# Side-chain changes in a nanobody against a DUF4177 protein

The target is a DUF4177 domain-containing protein from Paracoccaceae.

Target sequence: MTSTSRLFSPALLIALLLASPAGAECFADYKAKQESPYRLHYGVMKIDSDPCTMSDSVSATVSGRLQAAGWQLLSVQSVFDESGLESRKQDAGGYFLRF

Starting nanobody, numbered sequentially rather than by an antibody scheme: QVQLQESGGGLVQPGSSLRLSCAASGFIDKNDQDHWVRQAPGKGPEWVSIIDEFFDVENYATSVKGRFSISRDNPSKTLYLQMNSLRPEDSAVYYCARGYFNPGEEVTVDPNYAYRGQGTQVTVSS

A model of the two together, with the target as the first chain:
């Protein structure tokens, strides 16, 4: 009796390749002010940071972009990946990914 | 609804200090923002100061910056305004007001804000 070896190798090589970009996008939430008139907002900003962690360079980046839009940074609240976006969207409102 | 009651005004000489109080009935929320507004006879209301715990800020009108200090004591539900180096132009009825920060919105100071009490009179005269 011959054993039928089912040769099915799905050696499919799909180029899995899949070149999946492993990099996660990085974001920061923050609080900002203006002085004349006095205004305050909470917002979320996409940043280019790898690793995606709090640092002085994150604060400098957020501050610089806010200043270009006429805002002063009060503080960066946290730094997070895409999984943190939805829970912050309502609180940021019109300042969600605006700058 | 929160009721606000101002006190601590009086007649003082220029250069004196006064401390105003504003007692609030009701719960203090970290999203509450508290204001002092003043109105002199024949003039419109003028914003004086804000304290906001969510943003961790205190701010003042330019005319009082460096002389006035706002603070809040949450256990006693009391807002304070310490007024130093008082001048005749500080004479006014002082009111406190409470707003609420709504997520997704800007906070903008408005001297016509509602929910003022009866006010407390401050008169600075030699």
């Amino acid at each position: 009796m011959t054993s039928t070896s089912r040769l099915f190798s799905p050696a499919l090589l799909i180029a899995l390749l899949l070149a999946s970009p492993a990099g996660a996008e990085c974001f920061a939430d923050y609080k900002a002010k203006q002085e004349s008139p006095y205004r305050l907002h909470y917002g979320v900003m996409k940043i280019d940071s790898d690793p995606c962690t709090m640092s002085d360079s994150v604060s400098a980046t957020v501050s610089g972009r806010l200043q270009a839009a006429g805002w002063q940074l009060l503080s960066v609240q946290s730094v997070f990946d895409e999984s943190g976006l939805e829970s912050r969207k309502q609180d940021a409102g019109g300042y969600f990914l605006r700058f | 609804q929160v009721q606000l009651q101002e006190s601590g005004g009086g007649l003082v000489q220029p250069g004196s200090s006064l401390r105003l109080s504003c007692a609030a009935s009701g719960f203090i929320d970290k999203n509450d923002q508290d204001h002092w507004v003043r109105q002199a006879p024949g003039k419109g209301p003028e914003w004086v100061s804000i304290i906001d715990e969510f943003f961790d800020v205190e701010n003042y009108a330019t005319s009082v910056k460096g002389r006035f200090s706002i603070s809040r004591d949450n256990p006693s539900k009391t807002l304070y305004l310490q007024m130093n180096s008082l001048r005749p132009e500080d004479s006014a009825v002082y009111y406190c007001a409470r707003g609420y920060f709504n997520p997704g919105e800007e906070v903008t100071v408005d001297p016509n804000y509602a929910y003022r009490g009866q006010g407390t009179q401050v008169t600075v005269s030699s």

All structures and outcomes described here are computed predictions, not measurements.

## 1. Binder Gly104

The predicted verdict on glycine 104 to alanine is weaker binding. In the starting design, this CDR3 glycine forms a backbone-to-backbone hydrogen bond with target Asp91. With alanine, the binder cannot be placed confidently. The loop may need glycine's small size or backbone freedom to make that approach.

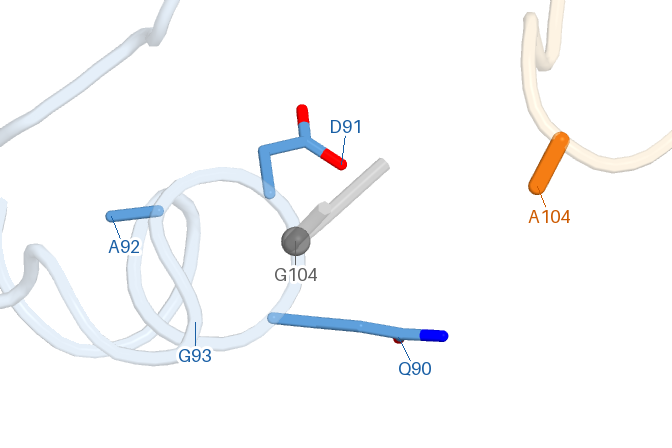
Glycine 104 (gray) to alanine (orange), overlaid on the earlier pose, with target Gln90, Asp91, Ala92 and Gly93 (blue). The close-ups each come from a single predicted structure, whose polar contacts are dashed; a bond that most other predictions lack is treated as absent in the text.

## 2. Binder Phe54

For phenylalanine 54 to isoleucine, predicted binding to the target is lower. This CDR2 phenylalanine lies against target Lys31 and Tyr42, and its backbone hydrogen-bonds to Lys31. Isoleucine is hydrophobic too, but branched rather than flat, and yields no reliable complex. Hydrophobicity alone appears insufficient.

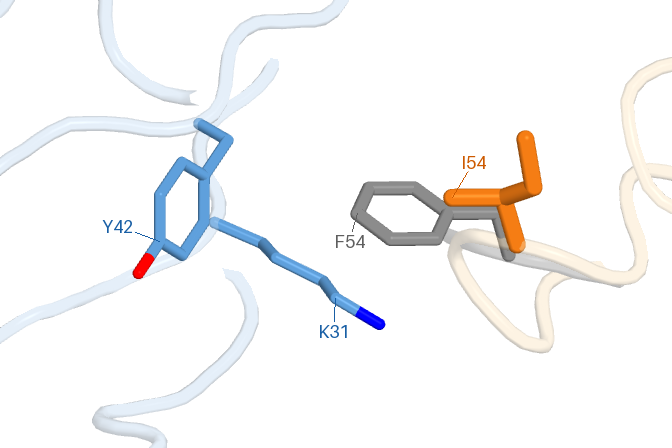
Phenylalanine 54 to isoleucine, with target Lys31 and Tyr42.

## 3. Binder Phe54

Against the best design so far, still the starting one, phenylalanine 54 to glycine lowers predicted affinity. Glycine could in principle keep the backbone bond to target Lys31, yet the binding geometry becomes uncertain. The ring's packing probably helps hold that backbone in place.

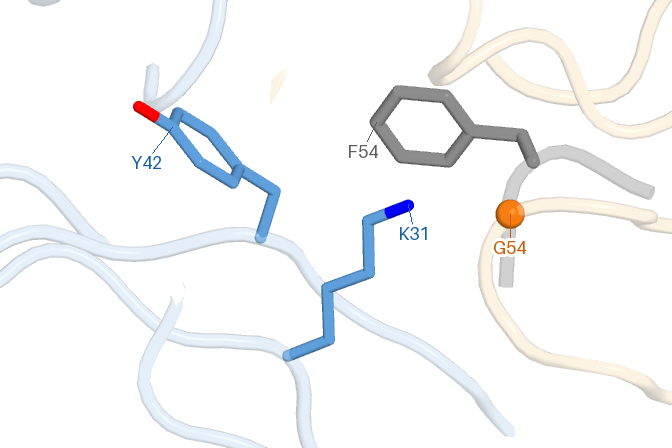
Phenylalanine 54 to glycine, with target Lys31 and Tyr42.

## 4. Binder Phe54

Binding is predicted to worsen with phenylalanine 54 to leucine. Leucine, like phenylalanine, has no branch next to the backbone, but it gives no convincing arrangement either. This suggests that target Tyr42 and the long side chain of Lys31 favor a broad aromatic face.

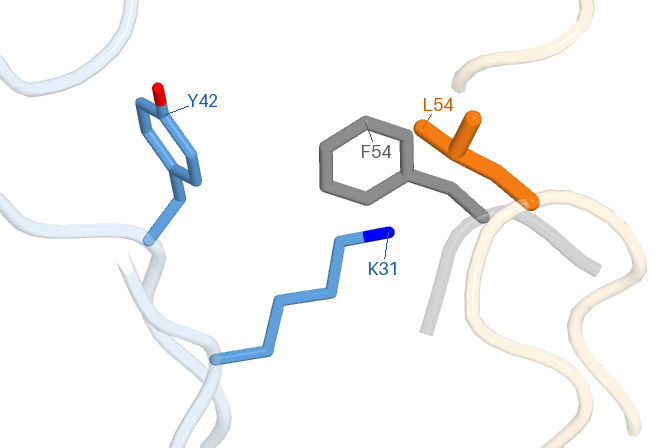
Phenylalanine 54 to leucine, overlaid on the earlier pose, with target Lys31 and Tyr42.

## 5. Binder Phe55

For phenylalanine 55 to proline, modelled binding is lower. The original ring covers target strand residues Lys31, Leu40, His41 and Leu74, whereas the mutant finds no clear placement. Proline both removes the ring and restricts the CDR2 backbone, and either effect could be responsible.

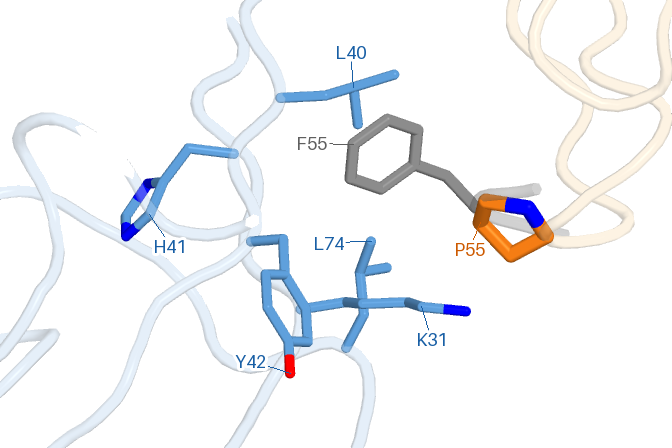
Phenylalanine 55 to proline, overlaid on the earlier pose, with target Lys31, Leu40, His41, Tyr42 and Leu74.

## 6. Binder Val57

Relative to the best design so far, valine 57 to lysine reduces expected affinity. This CDR2 valine rests on target Leu40 and Leu74. A long, charged side chain plausibly suits these nonpolar neighbors poorly, although the mutant model is too uncertain to show where lysine goes.

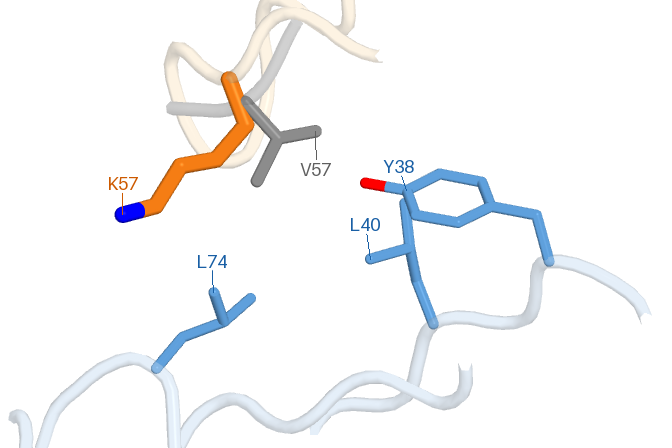
Valine 57 to lysine, overlaid on the earlier pose, with target Tyr38, Leu40 and Leu74.

## 7. Binder Phe54

The computed verdict on phenylalanine 54 to glutamine is poorer binding. A flexible polar amide replaces the ring that meets target Lys31 and Tyr42, and no dependable complex emerges. Hydrogen-bonding capacity seems no substitute for aromatic packing here.

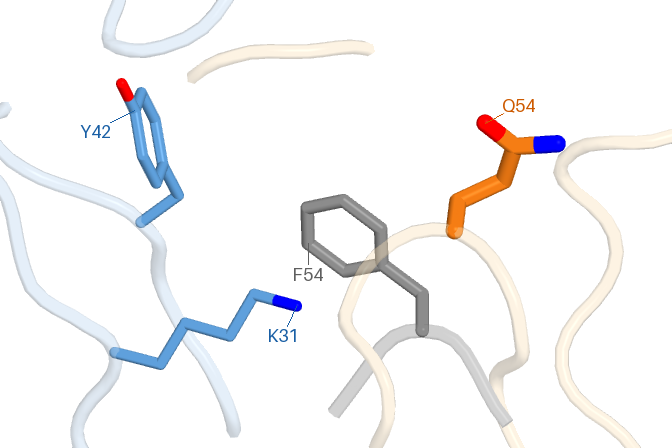
Phenylalanine 54 to glutamine, with target Lys31 and Tyr42.

## 8. Binder Val57

For valine 57 to isoleucine, predicted binding is lower. Isoleucine keeps valine's branching and nonpolar character and adds only a methylene group, yet the binder's position becomes doubtful. The fit against target Leu40 and Leu74 may therefore be sensitive to size.

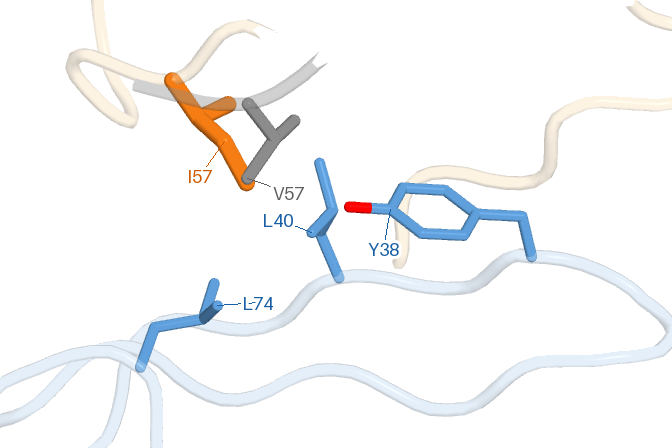
Valine 57 to isoleucine, with target Tyr38, Leu40 and Leu74.

## 9. Binder Val107

With the best design so far as the baseline, valine 107 to glutamate lowers computed affinity. This CDR3 valine both packs against target Leu40 and hydrogen-bonds to it, backbone to backbone. Glutamate leaves the complex poorly defined, perhaps because keeping that bond would bring a carboxylate against a nonpolar side chain.

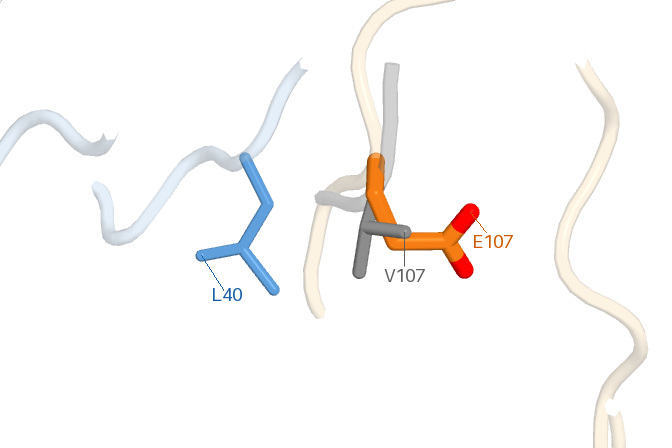
Valine 107 to glutamate, with target Leu40.

## 10. Binder Val57

Modelled binding worsens with valine 57 to leucine. Moving the branch outward serves no better than isoleucine does, and no trustworthy arrangement replaces valine's fit on target Leu40 and Leu74. Extra bulk is the likely shared problem. The starting sequence remains the best design so far.

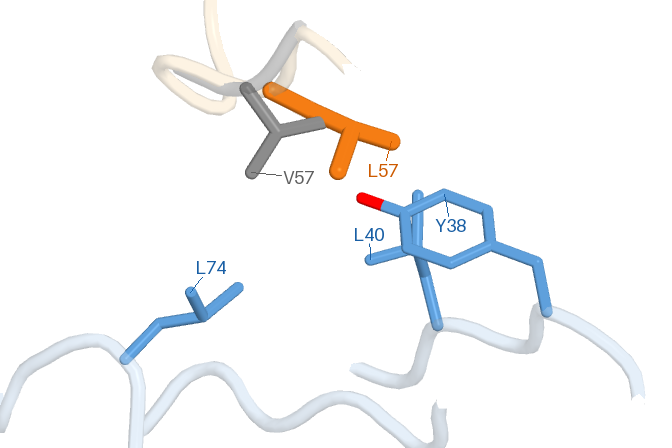
Valine 57 to leucine, overlaid on the earlier pose, with target Tyr38, Leu40 and Leu74.

## 11. Binder Asp52

For aspartate 52 to valine, predicted binding is much higher. The CDR2 aspartate only grazes target Leu40, whereas valine packs against it. The gain may come from this nonpolar contact, from removing a charge that is costly to shield from water, or from both. The mutation is carried forward.

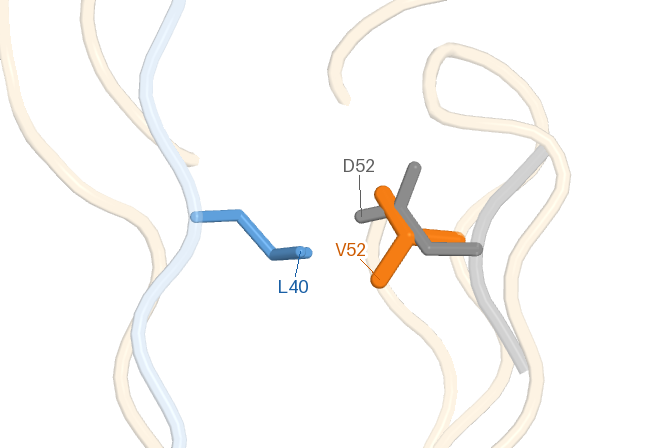
Aspartate 52 to valine, with target Leu40.

## 12. Binder Gly104

Against the best design so far, now carrying Val52, glycine 104 to valine lowers predicted affinity. The backbone hydrogen bond to target Asp91 disappears, and valine merely brushes target Gly93. Binder Val107 also loses its backbone bond to target Leu40, suggesting that a side chain at 104 disturbs the neighboring stretch of CDR3. Glycine stays.

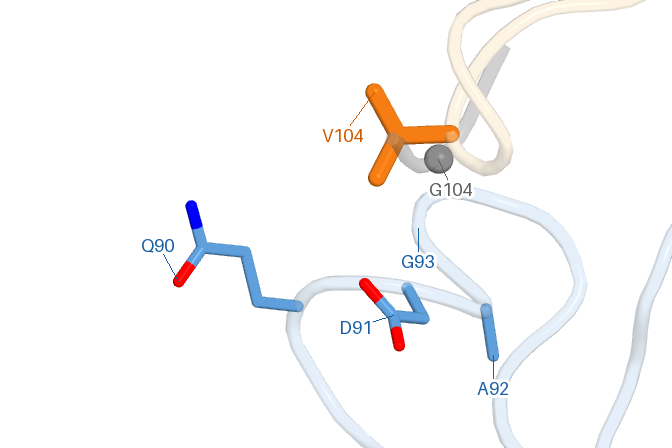
Glycine 104 to valine, with target Gln90, Asp91, Ala92 and Gly93.

## 13. Binder Val109

Predicted binding holds about steady with valine 109 to serine. This CDR3 valine leans on target Tyr38, while serine makes no lasting contact and the binder shifts. Binder Lys30, Val57 and Phe101 gain packing against target Asp91, Tyr38 and Leu40, respectively.

In exchange, binder Asn59 leaves target Tyr38, Gly104 loses its backbone bond to target Asp91, and Glu106 loses a salt bridge to target Arg39. The gains and losses may roughly cancel. The mutation is not kept.

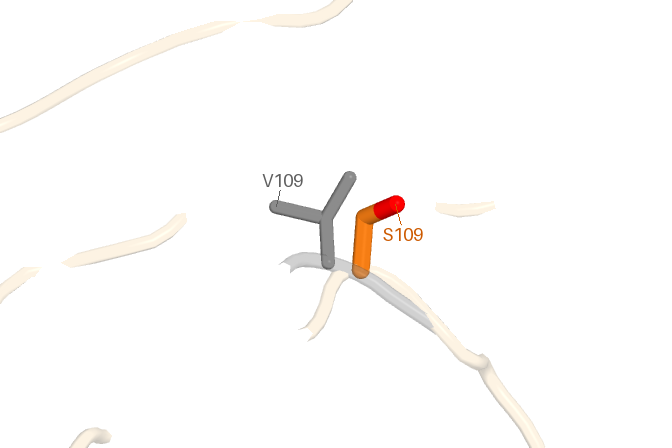
Valine 109 to serine, with the earlier binder overlaid on the new pose and no target residue close enough to draw.

## 14. Binder Asn31

For asparagine 31 to arginine, computed binding is higher. The CDR1 asparagine has no consistent target partner, but the longer, positively charged arginine forms a salt bridge with target Asp91, a likely source of the gain.

Binder Pro103 also gains packing against target Gln90, while Val52 loses its packing against target Leu40. That loss hints that removing aspartate matters more at 52 than the contact itself. Arg31 is carried forward with Val52.

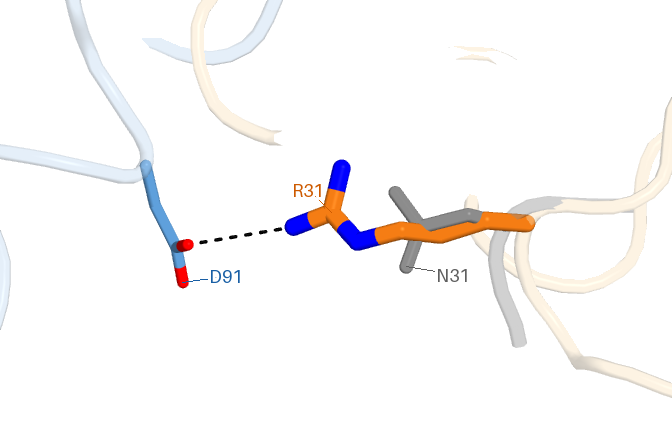
Asparagine 31 to arginine, with target Asp91.

## 15. Binder Ile28

Compared with the best design so far, isoleucine 28 to threonine leaves predicted affinity near baseline. Neither residue at this CDR1 position touches the target persistently, which probably explains why the added polarity matters little. Isoleucine is retained.

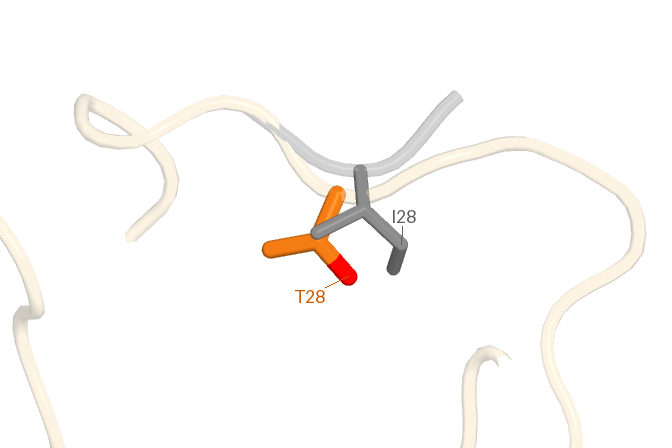
Isoleucine 28 to threonine, with no target residue close enough to draw.

## 16. Binder Val57

The predicted verdict on valine 57 to tryptophan is weaker binding. Tryptophan keeps the contacts with target Leu40 and Leu74 and reaches Tyr38. That tyrosine also gains hydrogen bonds with binder Asn59 and, backbone to backbone, Val109.

However, binder Ile50 loses its packing against target Tyr38, and Phe54 its packing against target Lys31. The large ring may displace neighbors whose fit is worth more than the added contacts. Valine stays.

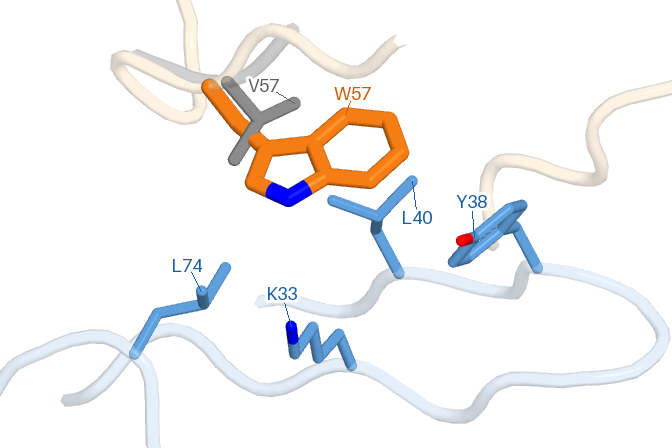
Valine 57 to tryptophan, with target Lys33, Tyr38, Leu40 and Leu74.

## 17. Binder Pro103

For proline 103 to lysine, expected binding is essentially steady. Lysine preserves this CDR3 position's contact with target Gln90 and adds packing and a salt bridge with Asp91, while binder Phe55 regains contact with target Leu74. The contacts do not explain the lack of benefit, though Asp91 already has a charged partner in binder Arg31. Proline is retained.

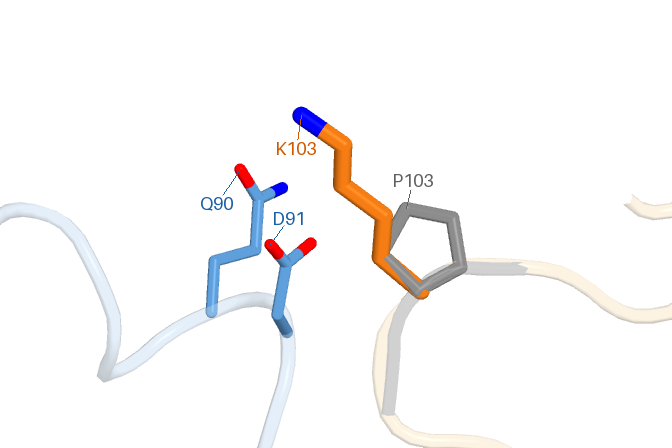
Proline 103 to lysine, with target Gln90 and Asp91.

## 18. Binder Val109

Relative to the best design so far, valine 109 to tryptophan lowers modelled affinity. Valine's packing against target Tyr38 is lost, and tryptophan finds no stable partner. Serine gives up the same contact without a clear penalty, albeit in an earlier design that shifts, so this loss may not be the whole explanation. The mutation is dropped.

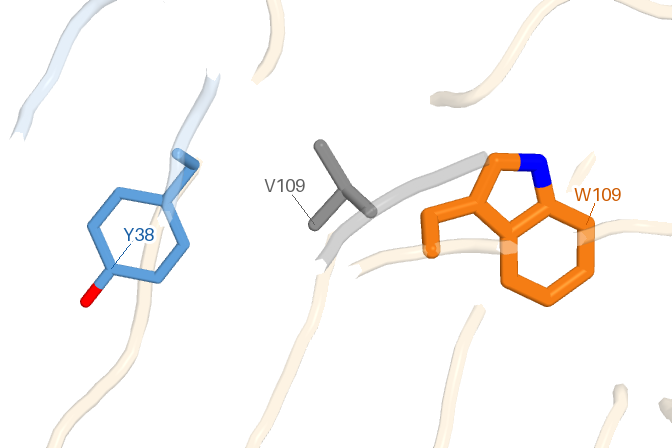
Valine 109 to tryptophan, with target Tyr38.

## The resulting design and what the predictions favor

The best design overall is design 14, which combines aspartate 52 to valine with asparagine 31 to arginine. It is predicted to bind far better than the starting nanobody, and its interface is modelled with moderate confidence.

Final sequence: QVQLQESGGGLVQPGSSLRLSCAASGFIDKRDQDHWVRQAPGKGPEWVSIIVEFFDVENYATSVKGRFSISRDNPSKTLYLQMNSLRPEDSAVYYCARGYFNPGEEVTVDPNYAYRGQGTQVTVSS

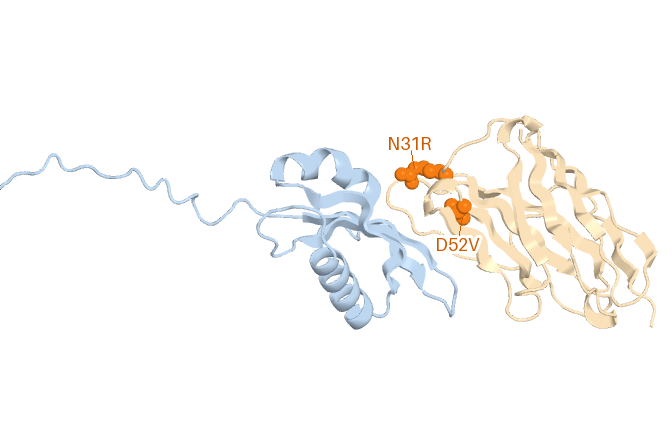
The final complex, with the target pale blue, the binder pale orange, and binder Arg31 and Val52 as orange spheres.

The predictions favor a closely fitted nonpolar surface over the target's strands. Binder Phe54 and Phe55 supply aromatic rings against target Lys31 and Tyr42, with Phe55 also covering Leu40 and His41. Around target Leu40, compact valines are favored at binder positions 52, 57 and 107. Binder Ile50, Asn59 and Val109 pack against target Tyr38, although positions 50 and 59 are untested.

Polar contacts complete the interface. Arginine is favored at binder position 31, where it pairs with target Asp91, and glycine at 104, where it bonds to the backbone of target Gln90 and Asp91. Binder Glu106, also untested, engages target Arg39 and Tyr95.

The predictions argue against removing the rings at binder positions 54 and 55, enlarging 57, adding a side chain at 104, placing acidic residues at 52 or 107, and putting tryptophan at 109. Extra contacts alone do not ensure better predicted binding, particularly when they come at the expense of existing packing.